# Reading a MarR regulator's surface, one minibinder edit at a time

The target is a DNA-binding MarR family transcriptional regulator from Hyphomicrobiales, and the binder is a 70-residue helical miniprotein.

Target sequence: MPTREEIVDIHTMCACSHTRMAARAVTRFYDEALRPSGLKGTQFILLAAIEAGEAASITDLADLIDLERTTLVRNLQLLRKEGLVAPEKGPHGRRKPTLTDKGRAALDGALPLWRLAQTEMEGRLGFGSWQVTRRRLGELRKAVG

Starting binder: MSEAERLEEEVERLLRELAESGYPNAEHIAKIFEEFLRMKRETGPSEEFLVEVLKVFIKFIKRQLEEVRQ

Modelled complex:
Amino acid sequence: MPTREEIVDIHTMCACSHTRMAARAVTRFYDEALRPSGLKGTQFILLAAIEAGEAASITDLADLIDLERTTLVRNLQLLRKEGLVAPEKGPHGRRKPTLTDKGRAALDGALPLWRLAQTEMEGRLGFGSWQVTRRRLGELRKAVG
Amino acid sequence: MSEAERLEEEVERLLRELAESGYPNAEHIAKIFEEFLRMKRETGPSEEFLVEVLKVFIKFIKRQLEEVRQ
């Protein structure tokens, strides 16, 4: 049986708990900031990743943005239904997704909102601190991956 | 003058005030606004969308001004 002190230490020190709490807070912050665009933060990132064109396939895209494949496929289907990503024809999972003109317009419209949110987050954290935090998060992912 | 045009002028006035206040990233915010204006010209978004985004700029800049003055 863990002691009360051990339980408190788990709550205050657990990397899993802290990263999940930070992710939820950041997600809510960006979703709120992007609300006028109609895009959730994950949709914005996905549209941006598709437009960048660095992923050669859906599998590459999932790896690039570190999203589970089933979650990515579901998000792509929603974006296709909304007309933001081009319809998929033929066998799935092979072709590089592309944006429609509507998808590019949605990405362009959301960009200033994202920029203001990023600037505000960096300001609240302390300008310069986000670069350090981002580096440490990368180090954490590498250490446990 | 449309509501979007009035809000756009308000943002420009607030950006000038922000630059004069000593806020260290005033030029960065101005650049974000310039890119928004470019997007407006290139894509022609709806009046409703423009108004909502312009309100976000106004709220953001006013918050920065309050922090500088504190």

The site centers on a target helix that presents D108 and G109 at one end, a nonpolar stretch of P112, L113 and L116 in the middle, and T119 and E120 at the other end. The binder lays its second and third helices against it.

All structures and binding outcomes here are computed, and none has been measured. Each step is compared with the parent sequence, meaning the best design so far.

## Step 1: F57Y

Binder F57, in helix 3, rests against target P112 and L116. With F57Y, the predicted affinity for the target falls. The variant has no reliable modelled pose, but a likely explanation is that tyrosine's hydroxyl is costly to bury among nonpolar side chains.

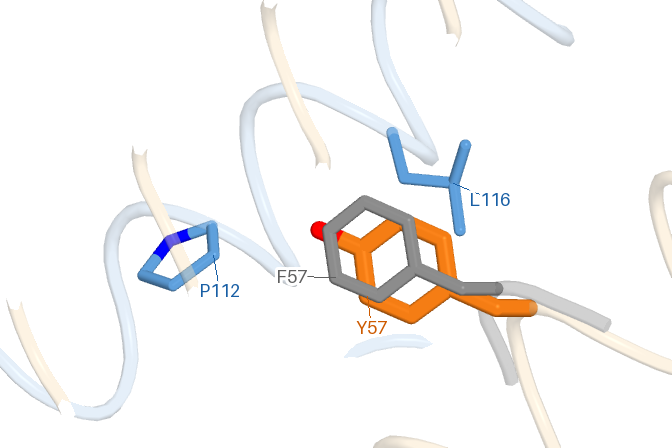
F57Y beside target P112 and L116, with the old side chain in gray, the new one in orange and target residues in blue. Dashes in these pictures mark polar contacts in a single prediction; the text goes by what most predictions agree on, which may be fewer bonds.

## Step 2: M39R, F49Q and V53F

Binder M39, in helix 2, touches target D108 and G109, while F49 and V53, in helix 3, meet target G109 and L113 respectively. Swapping in M39R, F49Q and V53F is expected to leave a weaker binder. Its placement becomes uncertain. Lost nonpolar surface or crowding could be responsible, and no single edit can be blamed.

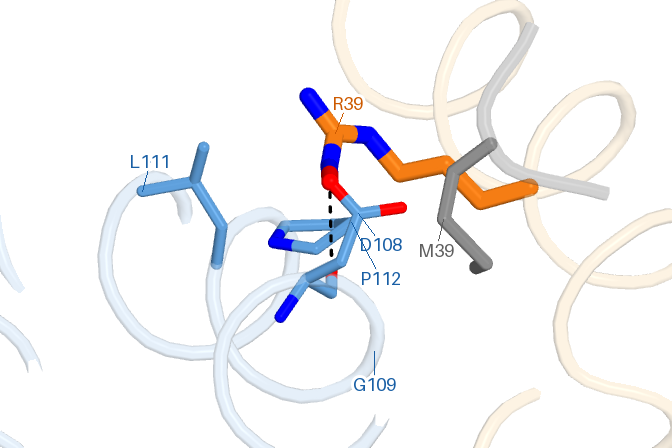
M39R with target D108, G109, L111 and P112.

## Step 3: F49M, V53A and L54Y

Binder F49 and V53 sit against target G109 and L113, whereas their helix 3 neighbor L54 has no consistent partner on the target. Once F49M, V53A and L54Y are in the sequence, predicted affinity is about unchanged, so the parent sequence stays.

M49 still meets target G109, A53 now touches target P36, and Y54 stays out of the interface. Elsewhere, helix 3 gains contacts with target P36 and F29 while losing some with P112, L113 and T119. These changes may roughly cancel.

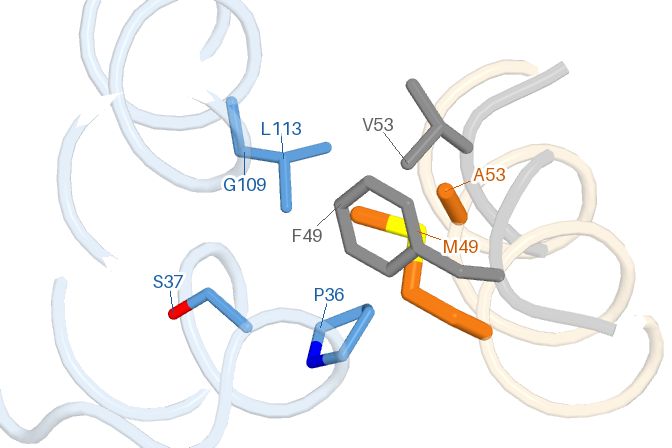
F49M and V53A with target P36, S37, G109 and L113.

## Step 4: F49W

Binder F49 lies over target G109, where the absence of a side chain lets a ring approach the backbone. The F49W variant seems, in the prediction, to bind less strongly than the parent sequence. No convincing complex emerges, perhaps because the double ring is too large for this spot.

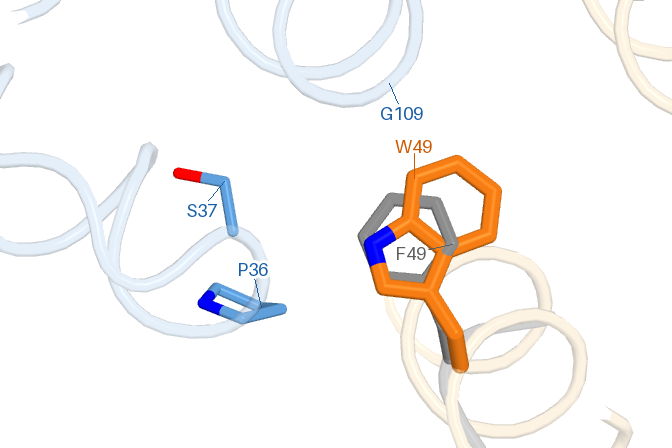
F49W with target P36, S37 and G109.

## Step 5: V56I

Binder V56, in helix 3, leans on target L113. The sequence containing V56I is predicted to bind about as tightly as before, and the edit is not kept. I56 only grazes target P36, L113 and L116. Binder E52 picks up target P36 while binder F57 loses target P112, so the extra carbon appears to reshuffle packing without improving it.

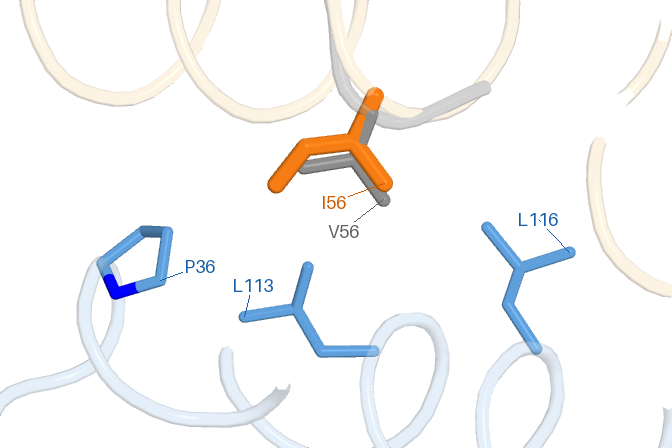
V56I with target P36, L113 and L116.

## Step 6: V53W

Binder V53 sets a small, branched side chain against target L113. With V53W, computed affinity drops. The binder can no longer be placed with confidence, plausibly because tryptophan's bulk holds the helices apart.

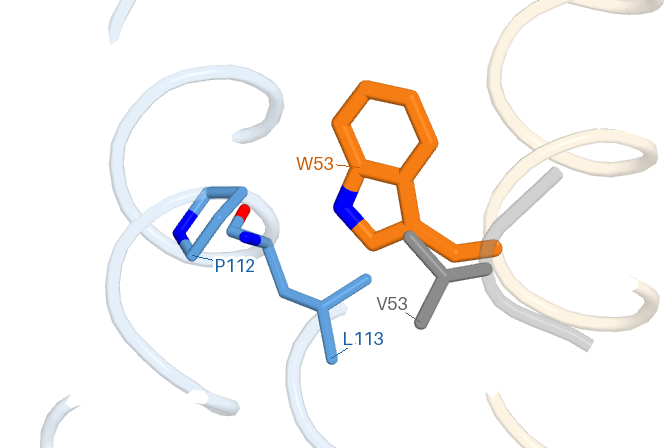
V53W with target P112 and L113.

## Step 7: S21T, I32R and F49E

Binder S21, in helix 1, makes no lasting target contact. Binder I32, in helix 2, nestles among target P112, R115 and L116, and F49 covers target G109. Swapping in S21T, I32R and F49E is predicted to weaken binding.

There is no dependable pose to inspect. Two nonpolar contacts become charged, and R32 might repel target R115, but the effects cannot be separated.

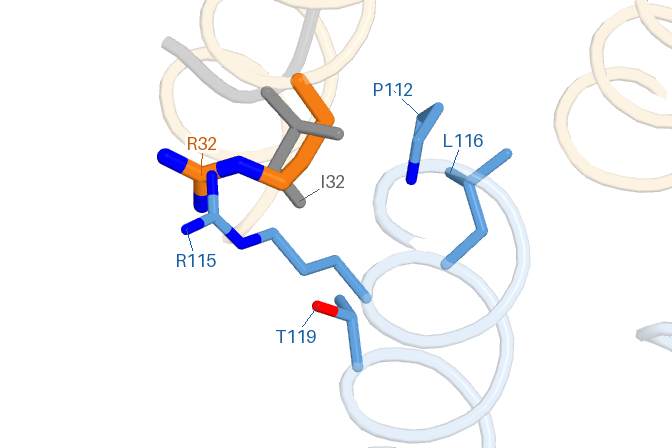
I32R with target P112, R115, L116 and T119.

## Step 8: F60P

Binder F60, in helix 3, spans target L116, T119 and E120. Once F60P is in place, expected affinity is lower, and the binding arrangement is unresolved. Proline removes the aromatic surface and cannot donate a helical backbone hydrogen bond, and either loss could matter.

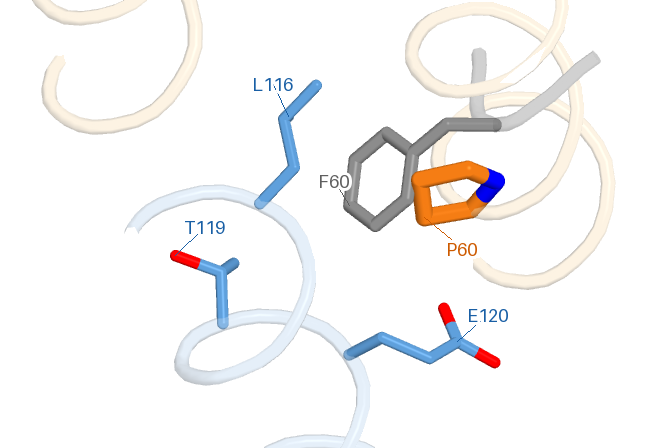
F60P with target L116, T119 and E120.

## Step 9: I32N, F60T and R63Y

Binder I32 and F60 both touch target L116. Binder R63, in helix 3, forms a salt bridge with target E120 but also lies near the positive target R124. The variant with I32N, F60T and R63Y is modelled as binding less strongly than the parent sequence. It finds no clear seat on the target, probably reflecting some combination of lost nonpolar packing and the missing charge pair.

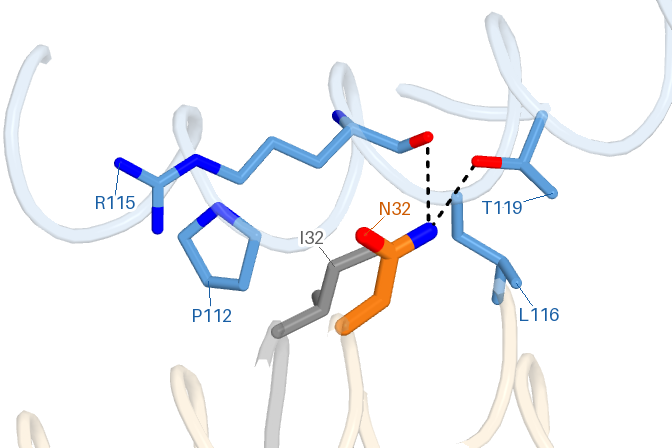
I32N with target P112, R115, L116 and T119.

## Step 10: V56P

Binder V56 contacts target L113 from the middle of helix 3. The sequence containing V56P is computed to bind more loosely, with no trustworthy pose. Since isoleucine is tolerated here, the likely trouble is proline distorting the helix.

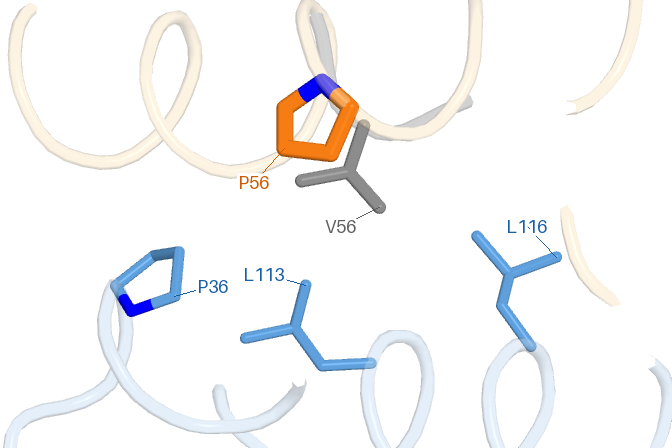
V56P, laid onto the earlier design's pose, with target P36, L113 and L116.

## Step 11: F36W

Binder F36, in helix 2, presses its ring against target P112. With F36W, predicted affinity declines, and the docking is uncertain. Both aromatic side chains can pair well with proline, so size or shape is the more probable problem.

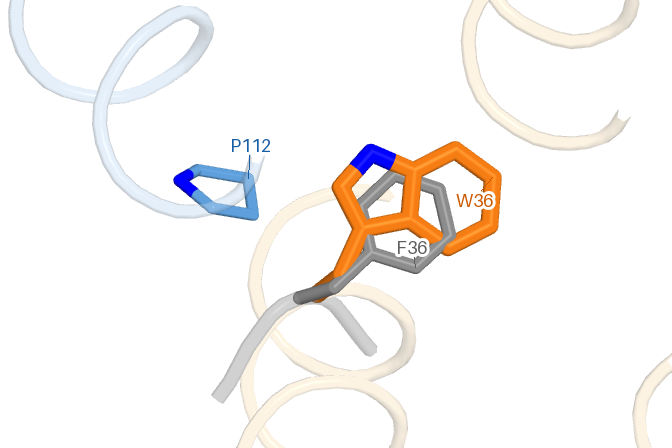
F36W with target P112.

## Step 12: T43H

Binder T43, toward the end of helix 2, only brushes target D108. Swapping in T43H is predicted to make a far stronger binder, and this variant becomes the parent sequence.

H43 lies against target A105 and D108 and hydrogen bonds to D108. Histidine's longer reach and polar ring seem to extend the interface. The gain comes even though binder E42 now sits near the like-charged D108 and binder I29 loses target T119.

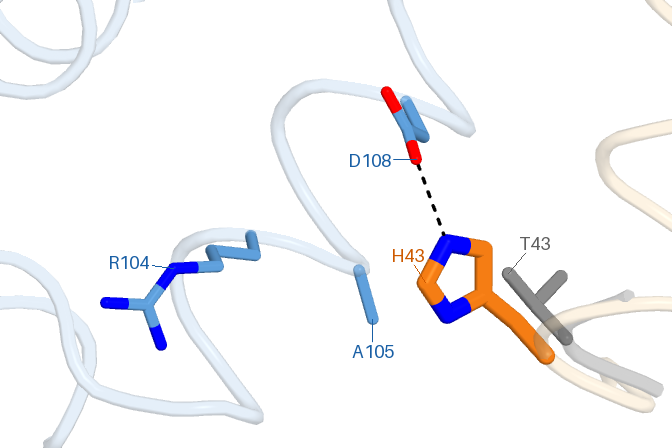
T43H with target R104, A105 and D108.

## Step 13: F49Y

In the new parent sequence, binder F49 touches both target P36 and G109. Once F49Y is added, modelled affinity is lower. Y49 keeps P36 but trades its packing against G109 for a hydrogen bond to that residue's backbone. The bond may not repay the lost packing and the cost of stripping water from the hydroxyl.

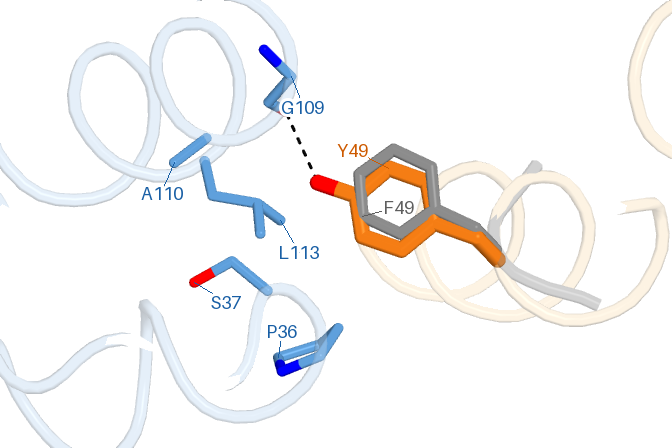
F49Y with target P36, S37, G109, A110 and L113.

## Step 14: Q64K

Binder Q64, late in helix 3, scarcely reaches target E120. The prediction suggests that the Q64K variant binds more strongly than the parent sequence, so it is carried forward alongside T43H. K64 forms a salt bridge with E120, and turning a glancing neutral contact into a charge pair is the likely benefit.

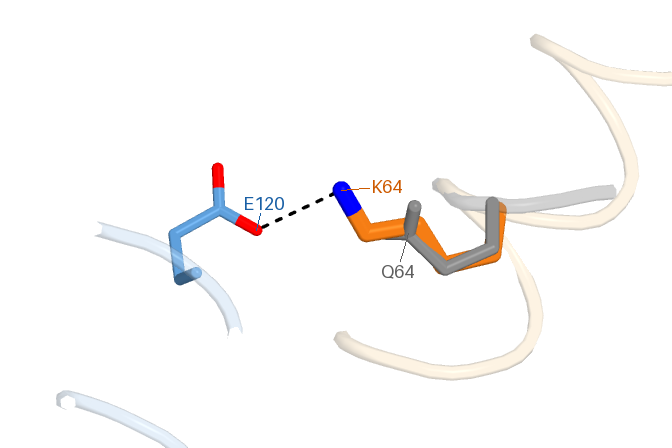
Q64K with target E120.

## Step 15: H43Y

Binder H43 touches target A105 and D108, with a hydrogen bond to the latter. The sequence containing H43Y is expected to bind more loosely. Y43 has the same partners and also hydrogen bonds to D108, so the contacts do not explain the difference.

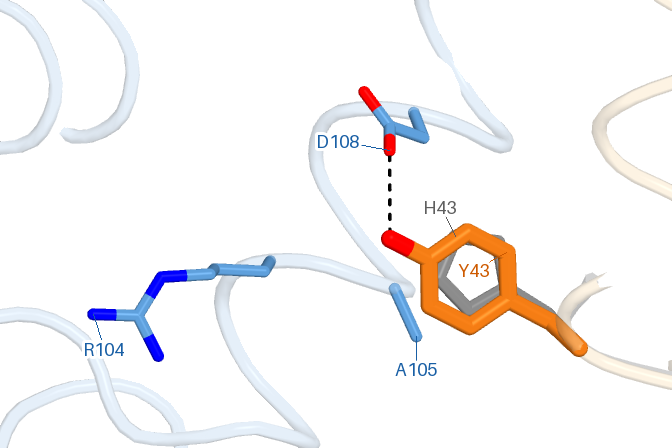
H43Y with target R104, A105 and D108.

## Step 16: I29T

Binder I29, in helix 2, now rests on target L116. With I29T, the computed affinity falls. T29 holds no consistent contact with the target, which suggests that a side chain both shorter and more polar is a poor partner for this leucine.

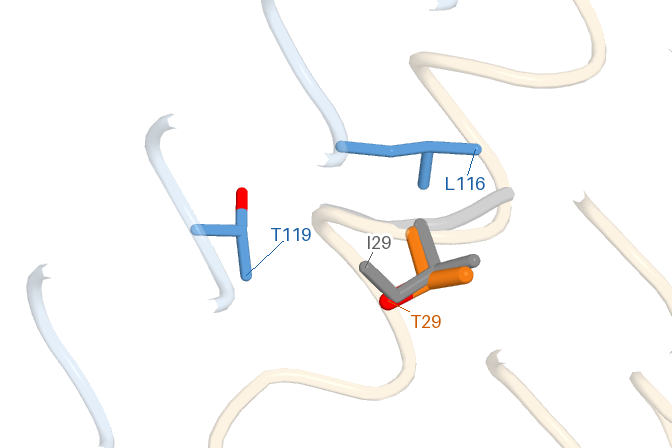
I29T with target L116 and T119.

## Step 17: N25K, I29V and M39H

Binder N25, in the loop before helix 2, skims target T119. Binder I29 meets target L116, and M39 covers target D108 and G109. Swapping in N25K, I29V and M39H is predicted to give a stronger binder, and all three join the parent sequence.

K25 lies along target T119 and F127, and binder P24 also gains F127, while V29 keeps only a light touch on L116. H39 retains methionine's contacts and adds hydrogen bonds to target D108 and the G109 backbone, as binder H43 gives up its own bond to D108. The loop packing and the new bonds may both help, but no edit is tested alone.

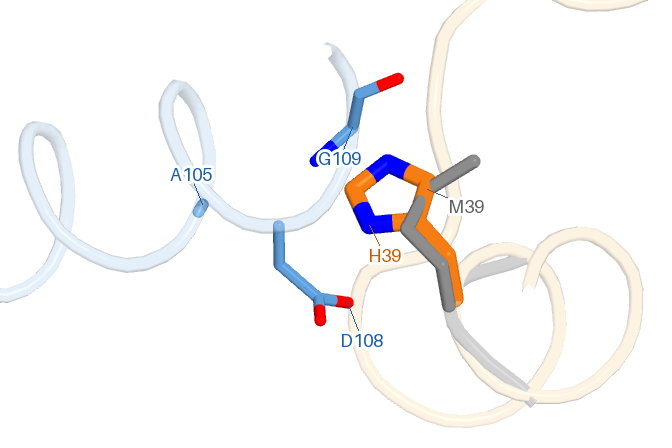
M39H with target A105, D108 and G109.

## Step 18: H43I

Binder H43 now sits against target A105. Once H43I is in the sequence, predicted affinity is far lower, so histidine stays. I43 touches target D108 instead, binder H39 loses both hydrogen bonds, and binder E35 loses its packing against target R115. H43 may therefore help position its neighbors even without a hydrogen bond of its own to the target.

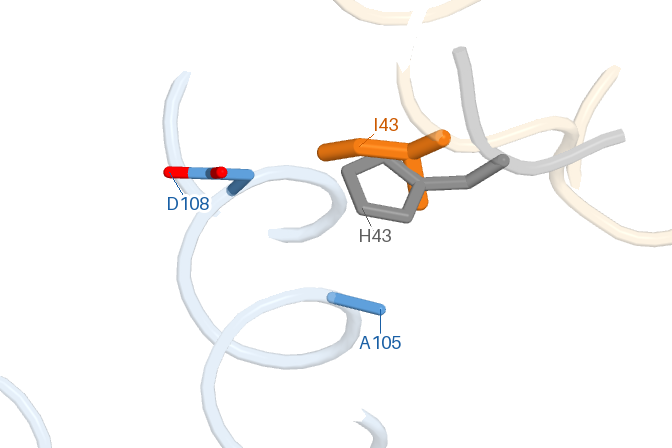
H43I with target A105 and D108.

## What this target wants from a binder

The best design comes from step 17. It carries N25K, I29V, M39H, T43H and Q64K, has a confidently modelled interface, and is predicted to bind far more strongly than the start.

Final binder: MSEAERLEEEVERLLRELAESGYPKAEHVAKIFEEFLRHKREHGPSEEFLVEVLKVFIKFIKRKLEEVRQ

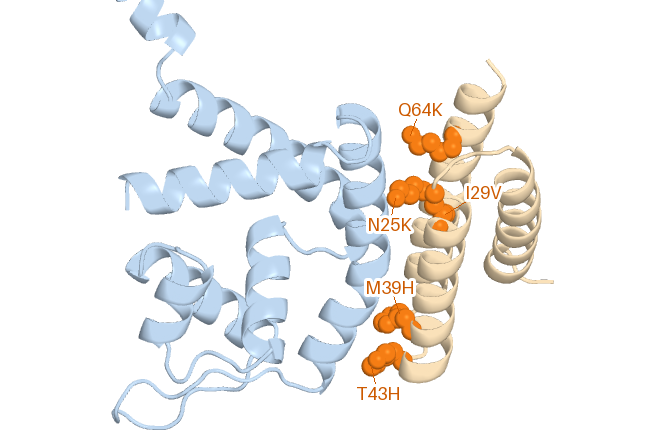
The final complex, with the target in pale blue, the binder in pale orange and side chains that differ from the start as orange spheres.

The predictions favor a closely fitted nonpolar center, with binder I32, F36, V53, V56, F57 and F60 covering target P112, L113 and L116, and binder F49 over target P36 and G109. They disfavor tryptophan at binder positions 36, 49 and 53, tyrosine at 49 and 57, threonine at 29, and proline at 56 and 60. Combinations that put polar or charged groups into this center also fare worse, while modest nonpolar changes such as V56I are tolerated.

Around the edges, the predictions favor side chains matched to the target's polar groups. The clearest is histidine at binder position 43, near target A105 and D108, where threonine, tyrosine and isoleucine all rank lower. Positive charge suits target E120, with binder K64 joining R63. Binder H39 beside target D108 and binder K25 against target T119 and F127 are favored too, though only as a package with V29.